A binder for this site on L-threonylcarbamoyladenylate synthase from Bacteroidota has to satisfy several kinds of chemistry at once. Aromatic and aliphatic side chains lie among acidic residues and loops with exposed backbone, so covering the greasy parts also means finding partners for polar groups that would otherwise bond to water.

Target sequence: MNVEILNSLKSLKNQEIILYPTDTVWGLGCDATSEKAVEKIFTLKQRSESKSLIILVSSIKMLQNYISNIPVAVLQLLKSVEKPTSIIYANPTGLAKNVIAADNTVAIRIPNNKFCKELIQQFGKPIVSTSANISGFETPKSFSEISETVLDSVHYVVNLQQEEKNEKSSTILKIEENGEITVLRP

The starting design is a helical minibinder of 70 residues: SSEVEAEEAELLAQMSPDEQRFFRANKKYLLPQFERERAAGGESSSSTAGLLEAEYARRFLQEQREMRAQ

Predicted complex (target, then binder):
């Protein structure tokens, strides 16, 4: 655990890409506050837009550094969810411009995974999470399915065994302007 | 040479397929770090790249075995 955190931190602080396990699928990650690091993600995935990027934070406290005025109902929801849940928030601050969608929104998740929580807490900043495939290819469901092209393109591959859970993508919720919560993906 | 290649192949054969992929993917980043640490520890370097890679592979395999034992 500690060696993997240290090596990941070195890569993140150098604006490089890591491949790391999450409580969903394996993810490509970088400093979510660095345009340069995020650009490397887009180059690796051979895409020019942020449509499938999710930002990971370690806690509600950290989330509140980037999203102001979170409704109490959303805070209560975040404390009660047991499944991986991403929420689309409006008007984020302090993130790289190229992780923000054209409508000024961003998807953010608090992972329920010890490695991710510890890494993000020690890094002190949010981390990008996106699937470990080149655009147009299937999402890898396990480390063994990740292509050599992806492995060769990242700076560090976190060497932790992740039990293959039949994990699908996270639930995606959106907070509408009127405060209502819309389920975009259950 | 062929003796170093045989040792590396034997070490790789002791790794699972996933461990081999971790080893290969991270070697370009971790091998230079290993060399610097080795030099700082006062160990004489033979400067033979193949011998350094075999020693790195032995260290990696030892670490994987220790992780499994925990």
């Amino acid at each position: 655990m500690n060696v993997e955190i240290l090596n990941s931190l070195k890569s993140l602080k150098n604006q490089e890409i890591i491949l790391y396990p999450t409580d969903t699928v394996w993810g490509l990650g970088c400093d979510a506050t660095s345009e340069k690091a995020v650009e490397k993600i887009f180059t690796l995935k051979q895409r020019s837009e942020s449509k499938s990027l999710i930002i990971l934070v370690s806690s509600i406290k950290m989330l509140q550094n980037y999203i102001s005025n979170i409704p109490v109902a959303v805070l209560q929801l975040l404390k009660s969810v047991e499944k991986p849940t991403s929420i689309i928030y409006a008007n984020p601050t302090g993130l790289a411009k190229n992780v923000i969608a054209a409508d000024n929104t961003v998807a953010i998740r608090i992972p329920n995974n010890k490695f991710c929580k510890e890494l993000i807490q020690q890094f002190g900043k949010p981390i990008v999470s996106t699937s470990a495939n080149i655009s147009g290819f299937e999402t890898p469901k396990s480390f063994s399915e990740i292509s050599e092209t992806v492995l060769d393109s990242v700076h560090y591959v976190v060497n932790l065994q992740q039990e293959e859970k039949n994990e699908k993508s996270s639930t995606i919720l959106k907070i509408e302007e009127n405060g209502e919560i819309t389920v975009l993906r259950p | 040479s062929s003796e170093v290649e045989a040792e590396e192949a034997e070490l790789l054969a002791q790794m699972s397929p996933d461990e081999q992929r971790f080893f290969r993917a991270n070697k370009k980043y971790l091998l230079p770090q290993f060399e610097r640490e080795r030099a700082a520890g006062g160990e004489s370097s033979s400067s033979t790249a193949g011998l350094l890679e075999a020693e790195y592979a032995r260290r990696f395999l030892q670490e994987q075995r220790e992780m499994r034992a925990q």

All structures and binding effects here are computed, and none was measured. Each variant is made from the best design so far, called the reference, and compared with it. Replacements are always in the binder.

## Variant 1: Met67→Ile

Met67, in the binder's third helix, only grazes target Asn159 and Leu160. With isoleucine, predicted affinity is essentially unchanged, and the reference stays. Ile67 also just brushes Asn159, so one marginal contact seems to substitute for another.

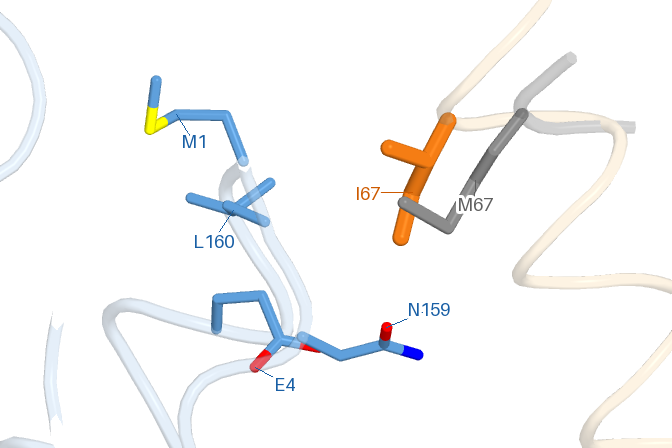
Met67→Ile near target Asn159 and Leu160, with the old side chain gray, the new one orange and target residues blue. Dashes in these pictures mark polar contacts in a single prediction; the description keeps to bonds found in a majority of the models.

## Variant 2: Asp18→Lys + Tyr29→Ile

In the second helix, Asp18 rests against target Phe143, and Tyr29 against target His155 and Tyr156. The pair is predicted to impair binding. No reliable bound structure emerges, and either the charge reversal or the lost ring could be responsible.

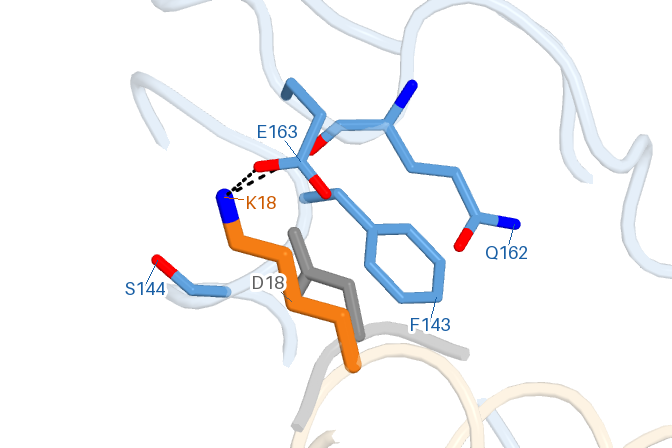
Asp18→Lys beside target Phe143 and Ser144.

## Variant 3: Phe22→Tyr + Phe60→Tyr

Phe22, in the second helix, nestles among target Trp26, Phe143, Val157, Val158 and Asn159, while Phe60, in the third, skims Asn159. Predicted affinity decreases. The binder's placement is uncertain, but burying a hydroxyl in that largely nonpolar patch may be costly.

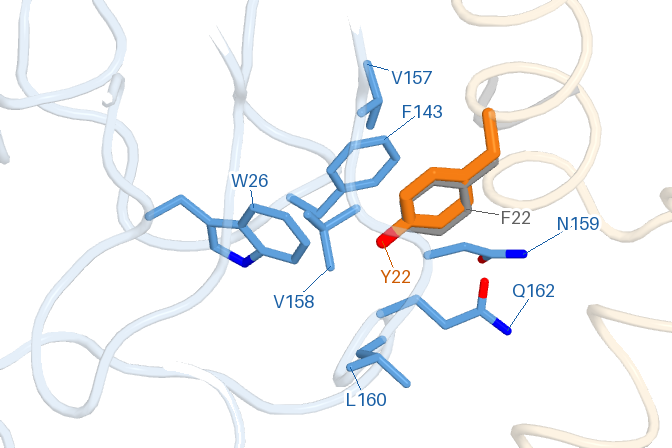
Phe22→Tyr among target Trp26, Phe143 and Val157.

## Variant 4: Phe22→Leu

Leucine alone replaces the ring that spans target Trp26, Phe143 and Val157 through Asn159. Predicted affinity increases greatly, making this the new reference.

Leu22 keeps only Val157 and Asn159. Elsewhere, binder Met67 settles against target Asn159, and binder Arg21 stops packing against target Phe143. These contacts do not readily explain the gain. Perhaps the smaller side chain lets the helix sit more comfortably.

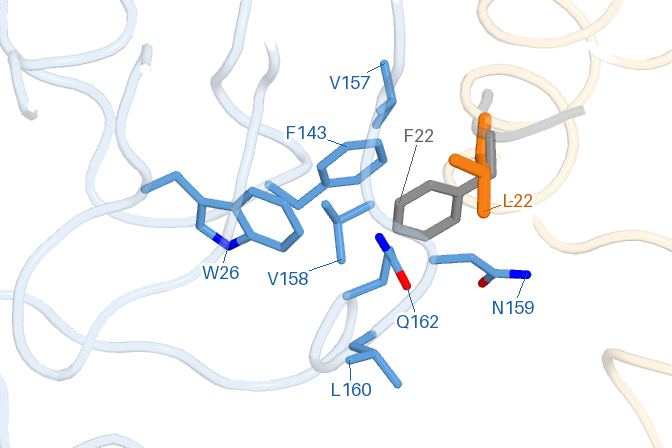
Phe22→Leu with target Trp26, Phe143, Val157 and Asn159.

## Variant 5: Tyr29→Glu + Phe60→Tyr

In this reference, Tyr29 covers target Asn7, His155 and Tyr156, and Phe60 hardly reaches target Asn159. The combination is expected to hurt badly. There is no dependable pose to inspect, though a charged glutamate is plausibly a poor substitute for a broad ring.

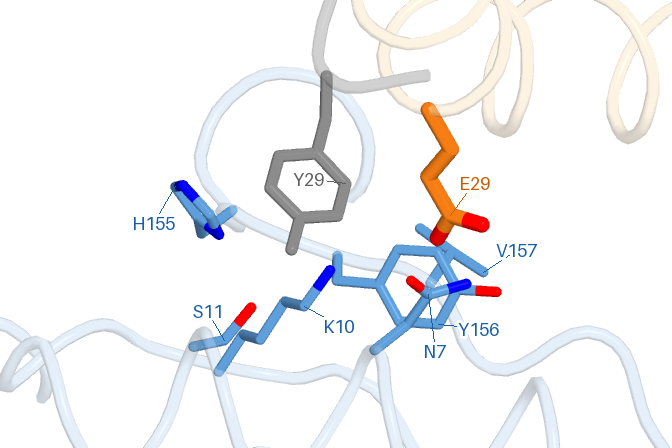
Tyr29→Glu, overlaid on the reference pose, near target Asn7, His155 and Tyr156.

## Variant 6: Arg21→Thr + Gln64→Thr

Arg21, in the second helix, hydrogen-bonds to the target backbone at Phe143, Ser144 and Ile146, forms a salt bridge with Glu148 and leans on Ser144 and Leu151. Binder Gln64 hydrogen-bonds to target Asn159. Predicted affinity decreases sharply, and the complex cannot be modelled with confidence. Threonine is probably too short to do either job.

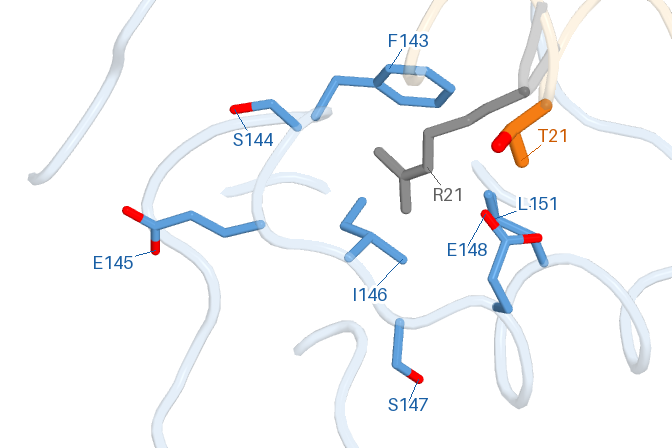
Arg21→Thr, overlaid on the reference pose, with target Phe143, Ser144, Ile146 and Glu148.

## Variant 7: Arg24→Tyr + Gln64→Phe

Arg24, in the second helix, lightly touches target Glu148, while Gln64 bonds to target Asn159. Aromatics here are predicted to impair binding severely. Their contacts are uncertain, but phenylalanine cannot supply glutamine's hydrogen bond, and losing a positive charge near an acid may add to the cost.

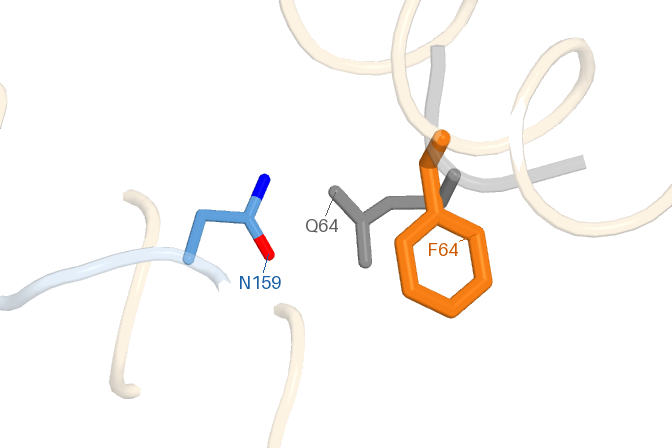
Gln64→Phe beside target Asn159.

## Variant 8: Leu30→Val + Met67→Lys

Leu30, in the second helix, lies against target Tyr156, and Met67 against target Asn159 and Leu160. Together the replacements are expected to help, and both enter the reference.

Val30 has no lasting target contact, whereas Lys67 hydrogen-bonds to the side chain and backbone of Asn159. Binder Tyr29 gains a hydrogen bond to target Asn7, and binder Arg21 loses its packing against target Ser144. Lysine's polar contacts are a likely source of the benefit, although no variant isolates them.

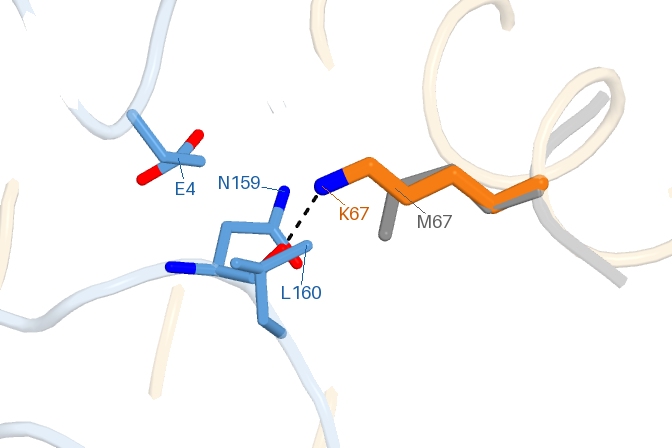
Met67→Lys near target Glu4, Asn159 and Leu160.

## Variant 9: Arg24→Lys

Arg24 now forms salt bridges with target Glu148 and Asp152. Predicted affinity holds about level with lysine, so the reference keeps arginine. Lys24 makes no persistent target contact, while binder Leu22 picks up target Gln162. The bridges may be worth little, as is common where water competes for charges.

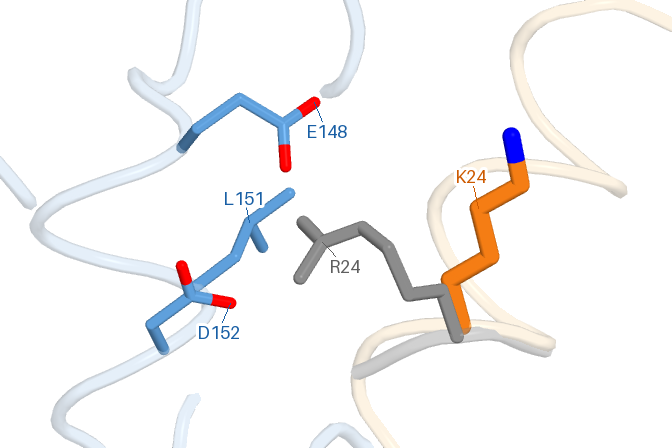
Arg24→Lys near target Glu148 and Asp152.

## Variant 10: Arg21→Ile + Tyr29→Ile

Arg21 engages the target's backbone and Glu148, while Tyr29 bonds to target Asn7 and covers His155 and Tyr156. A large decrease in predicted affinity follows, with no trustworthy pose. Isoleucine's side chain cannot hydrogen-bond, which could matter at either position.

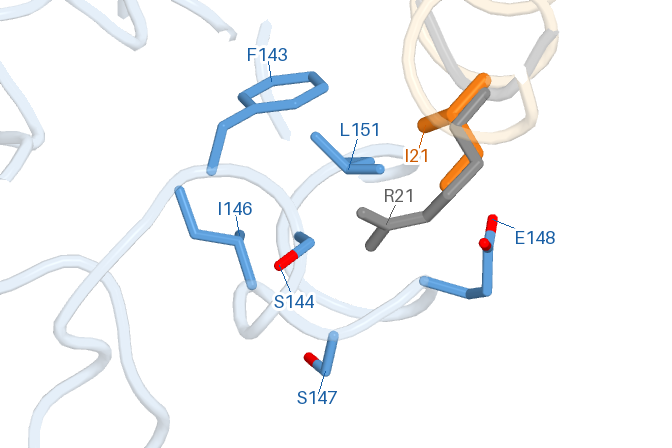
Arg21→Ile, overlaid on the reference pose, with target Phe143, Ile146 and Glu148.

## Variant 11: Phe60→Ser + Lys67→Tyr

Phe60 only brushes target Asn159, to which Lys67 hydrogen-bonds. This pair is predicted to impair binding greatly, and the bound arrangement is unresolved. Tyrosine may fail to reproduce lysine's bonds, or Phe60 may be needed to support the binder's own fold.

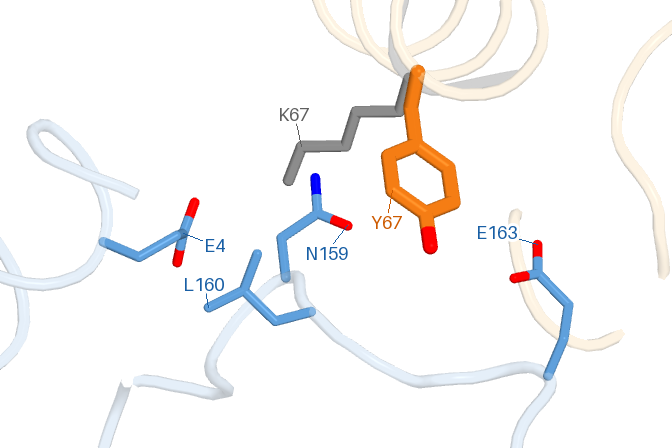
Lys67→Tyr, overlaid on the reference pose, near target Asn159 and Leu160.

## Variant 12: Arg21→Val + Gln33→Asn

Arg21 supplies its backbone bonds and salt bridge, whereas Gln33, further along the same helix, scarcely meets target Asn7 and Lys10. Predicted affinity decreases steeply. Without a reliable structure, the lost arginine is the likelier cause, given how little Gln33 touches.

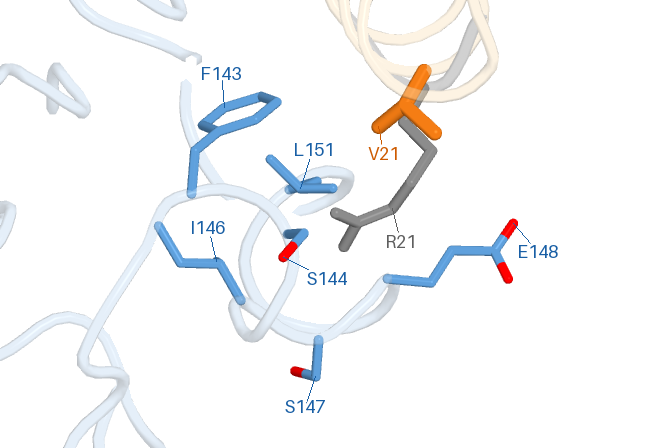
Arg21→Val with target Phe143, Ser144, Ile146 and Glu148.

## Variant 13: Leu22→Phe + Tyr29→Asn

Leu22 sits against target Phe143, Val157 and Asn159, and Tyr29 spans target Asn7, His155 and Tyr156. The replacements are expected to hurt considerably.

Phe22 adds target Trp26, Val158 and Gln161. Asn29 hydrogen-bonds to His155 but gives up Asn7 and Tyr156, and binder Lys67 loses its bond to the Asn159 side chain. Both replacements may contribute, and as in variant 4, wider contact at position 22 does not mean better predicted binding.

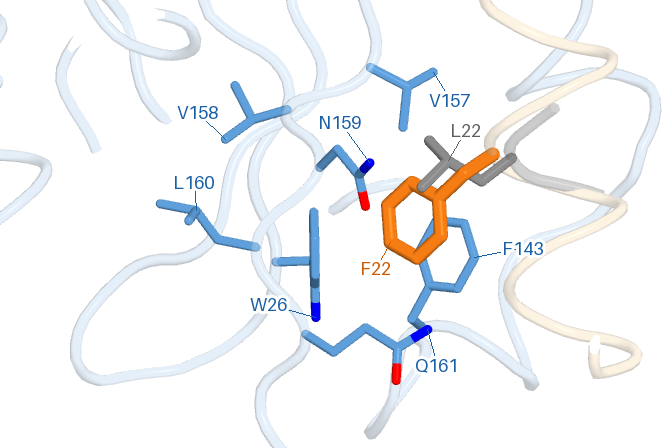
Leu22→Phe among target Trp26, Phe143, Val157 and Gln161.

## Variant 14: Arg21→His + Tyr29→Trp

Arg21 reaches the target's backbone and Glu148, and Tyr29 lies over target His155 and Tyr156. Predicted affinity decreases markedly, leaving no clear pose. Histidine lacks arginine's reach and dependable charge, which alone might explain the result, so tryptophan cannot be judged separately.

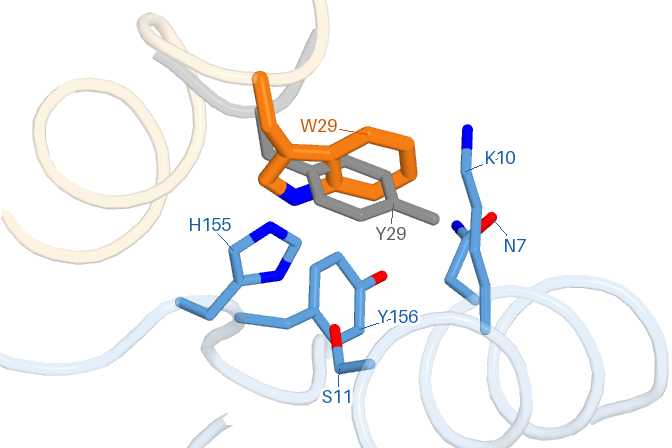
Tyr29→Trp near target Asn7, His155 and Tyr156.

## Variant 15: Tyr29→Phe + Leu52→Arg

Tyr29 hydrogen-bonds to target Asn7 in addition to its packing, while Leu52, in the third helix, has no regular target partner. Predicted binding is about the same, and neither replacement is kept. Phe29 contacts target Asn7, Lys10, His155 and Tyr156, and Arg52 finds no steady partner. The ring seems to matter more than its hydroxyl.

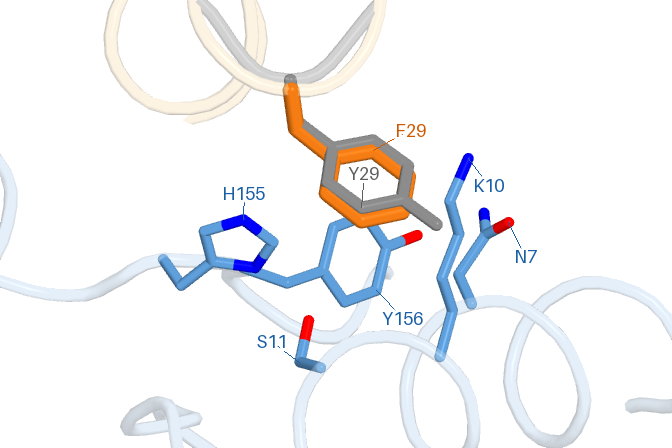
Tyr29→Phe with target Asn7, Lys10, His155 and Tyr156.

## Variant 16: Tyr29→Phe + Glu63→Tyr

Tyr29 again starts against target Asn7, His155 and Tyr156, and Glu63, in the third helix, just grazes target Asn159. The pair is predicted to improve binding and becomes the reference.

Phe29 packs as in variant 15. Tyr63 lies against target Val3 and Asn159 and hydrogen-bonds to Glu4, while binder Leu22 gains target Gln162. Since Phe29 brings no net gain alongside Arg52, Tyr63 is the probable contributor, perhaps by adding packing and removing a negative charge near Glu4.

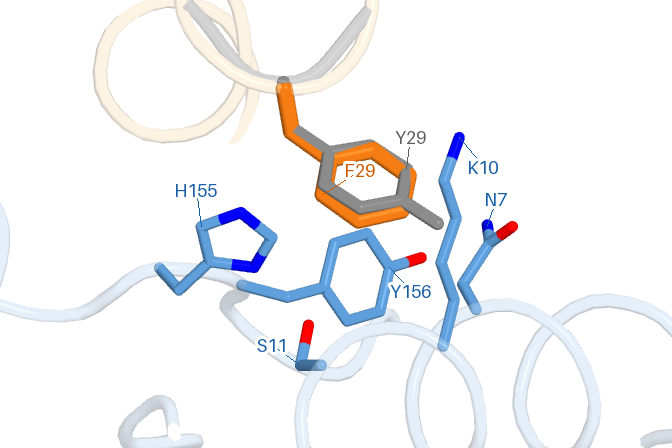
Tyr29→Phe beside target Asn7, Lys10, His155 and Tyr156.

## Variant 17: Leu22→Phe + Phe60→Asp

Leu22 contacts target Phe143, Val157, Asn159 and Gln162, with Phe60 at the fringe of Asn159. This variant is expected to hurt binding heavily and yields no convincing pose. The returning ring may fit poorly, and aspartate could destabilize the third helix.

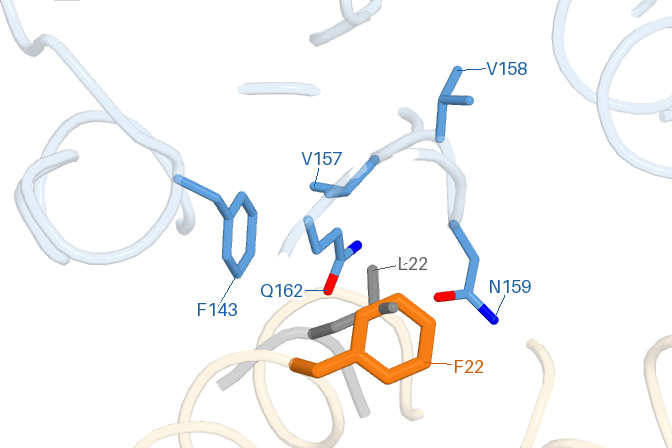
Leu22→Phe near target Phe143, Val157, Asn159 and Gln162.

## What this target wants

The best design is variant 16, which carries Phe22→Leu + Tyr29→Phe + Leu30→Val + Glu63→Tyr + Met67→Lys. Its interface is modelled with confidence, and its predicted binding is far better than the starting design's.

Final sequence: SSEVEAEEAELLAQMSPDEQRLFRANKKFVLPQFERERAAGGESSSSTAGLLEAEYARRFLQYQREKRAQ

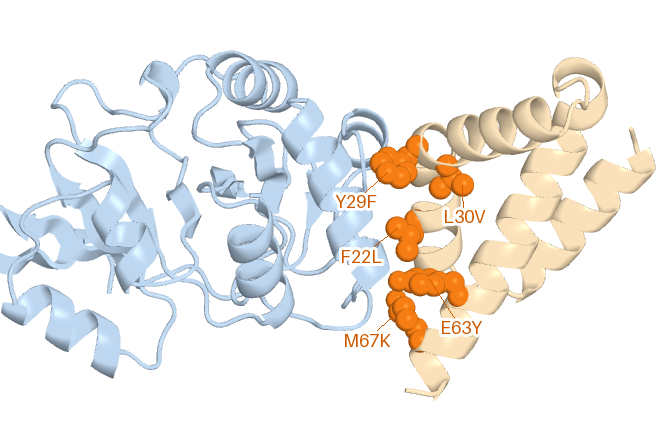
The final complex, with the target pale blue, the binder pale orange and side chains that differ from the start as orange spheres.

On the binder's second helix, the predictions favor arginine at 21 to engage the target's backbone and Glu148, leucine at 22 against target Val157, and phenylalanine or tyrosine at 29 over target His155 and Tyr156. Binder Asn26 and Lys28 also bond to target backbone, though neither is varied.

On the third helix, they favor hydrogen-bonding side chains around target Asn159: binder Gln64 and Lys67 bond to it directly, while Tyr63 packs against it and bonds to target Glu4.

The predictions argue against an aromatic at binder position 22. They also disfavor shortening Arg21, removing the ring at 29, and replacing Gln64 or even the peripheral Phe60, although those warnings rest on paired replacements.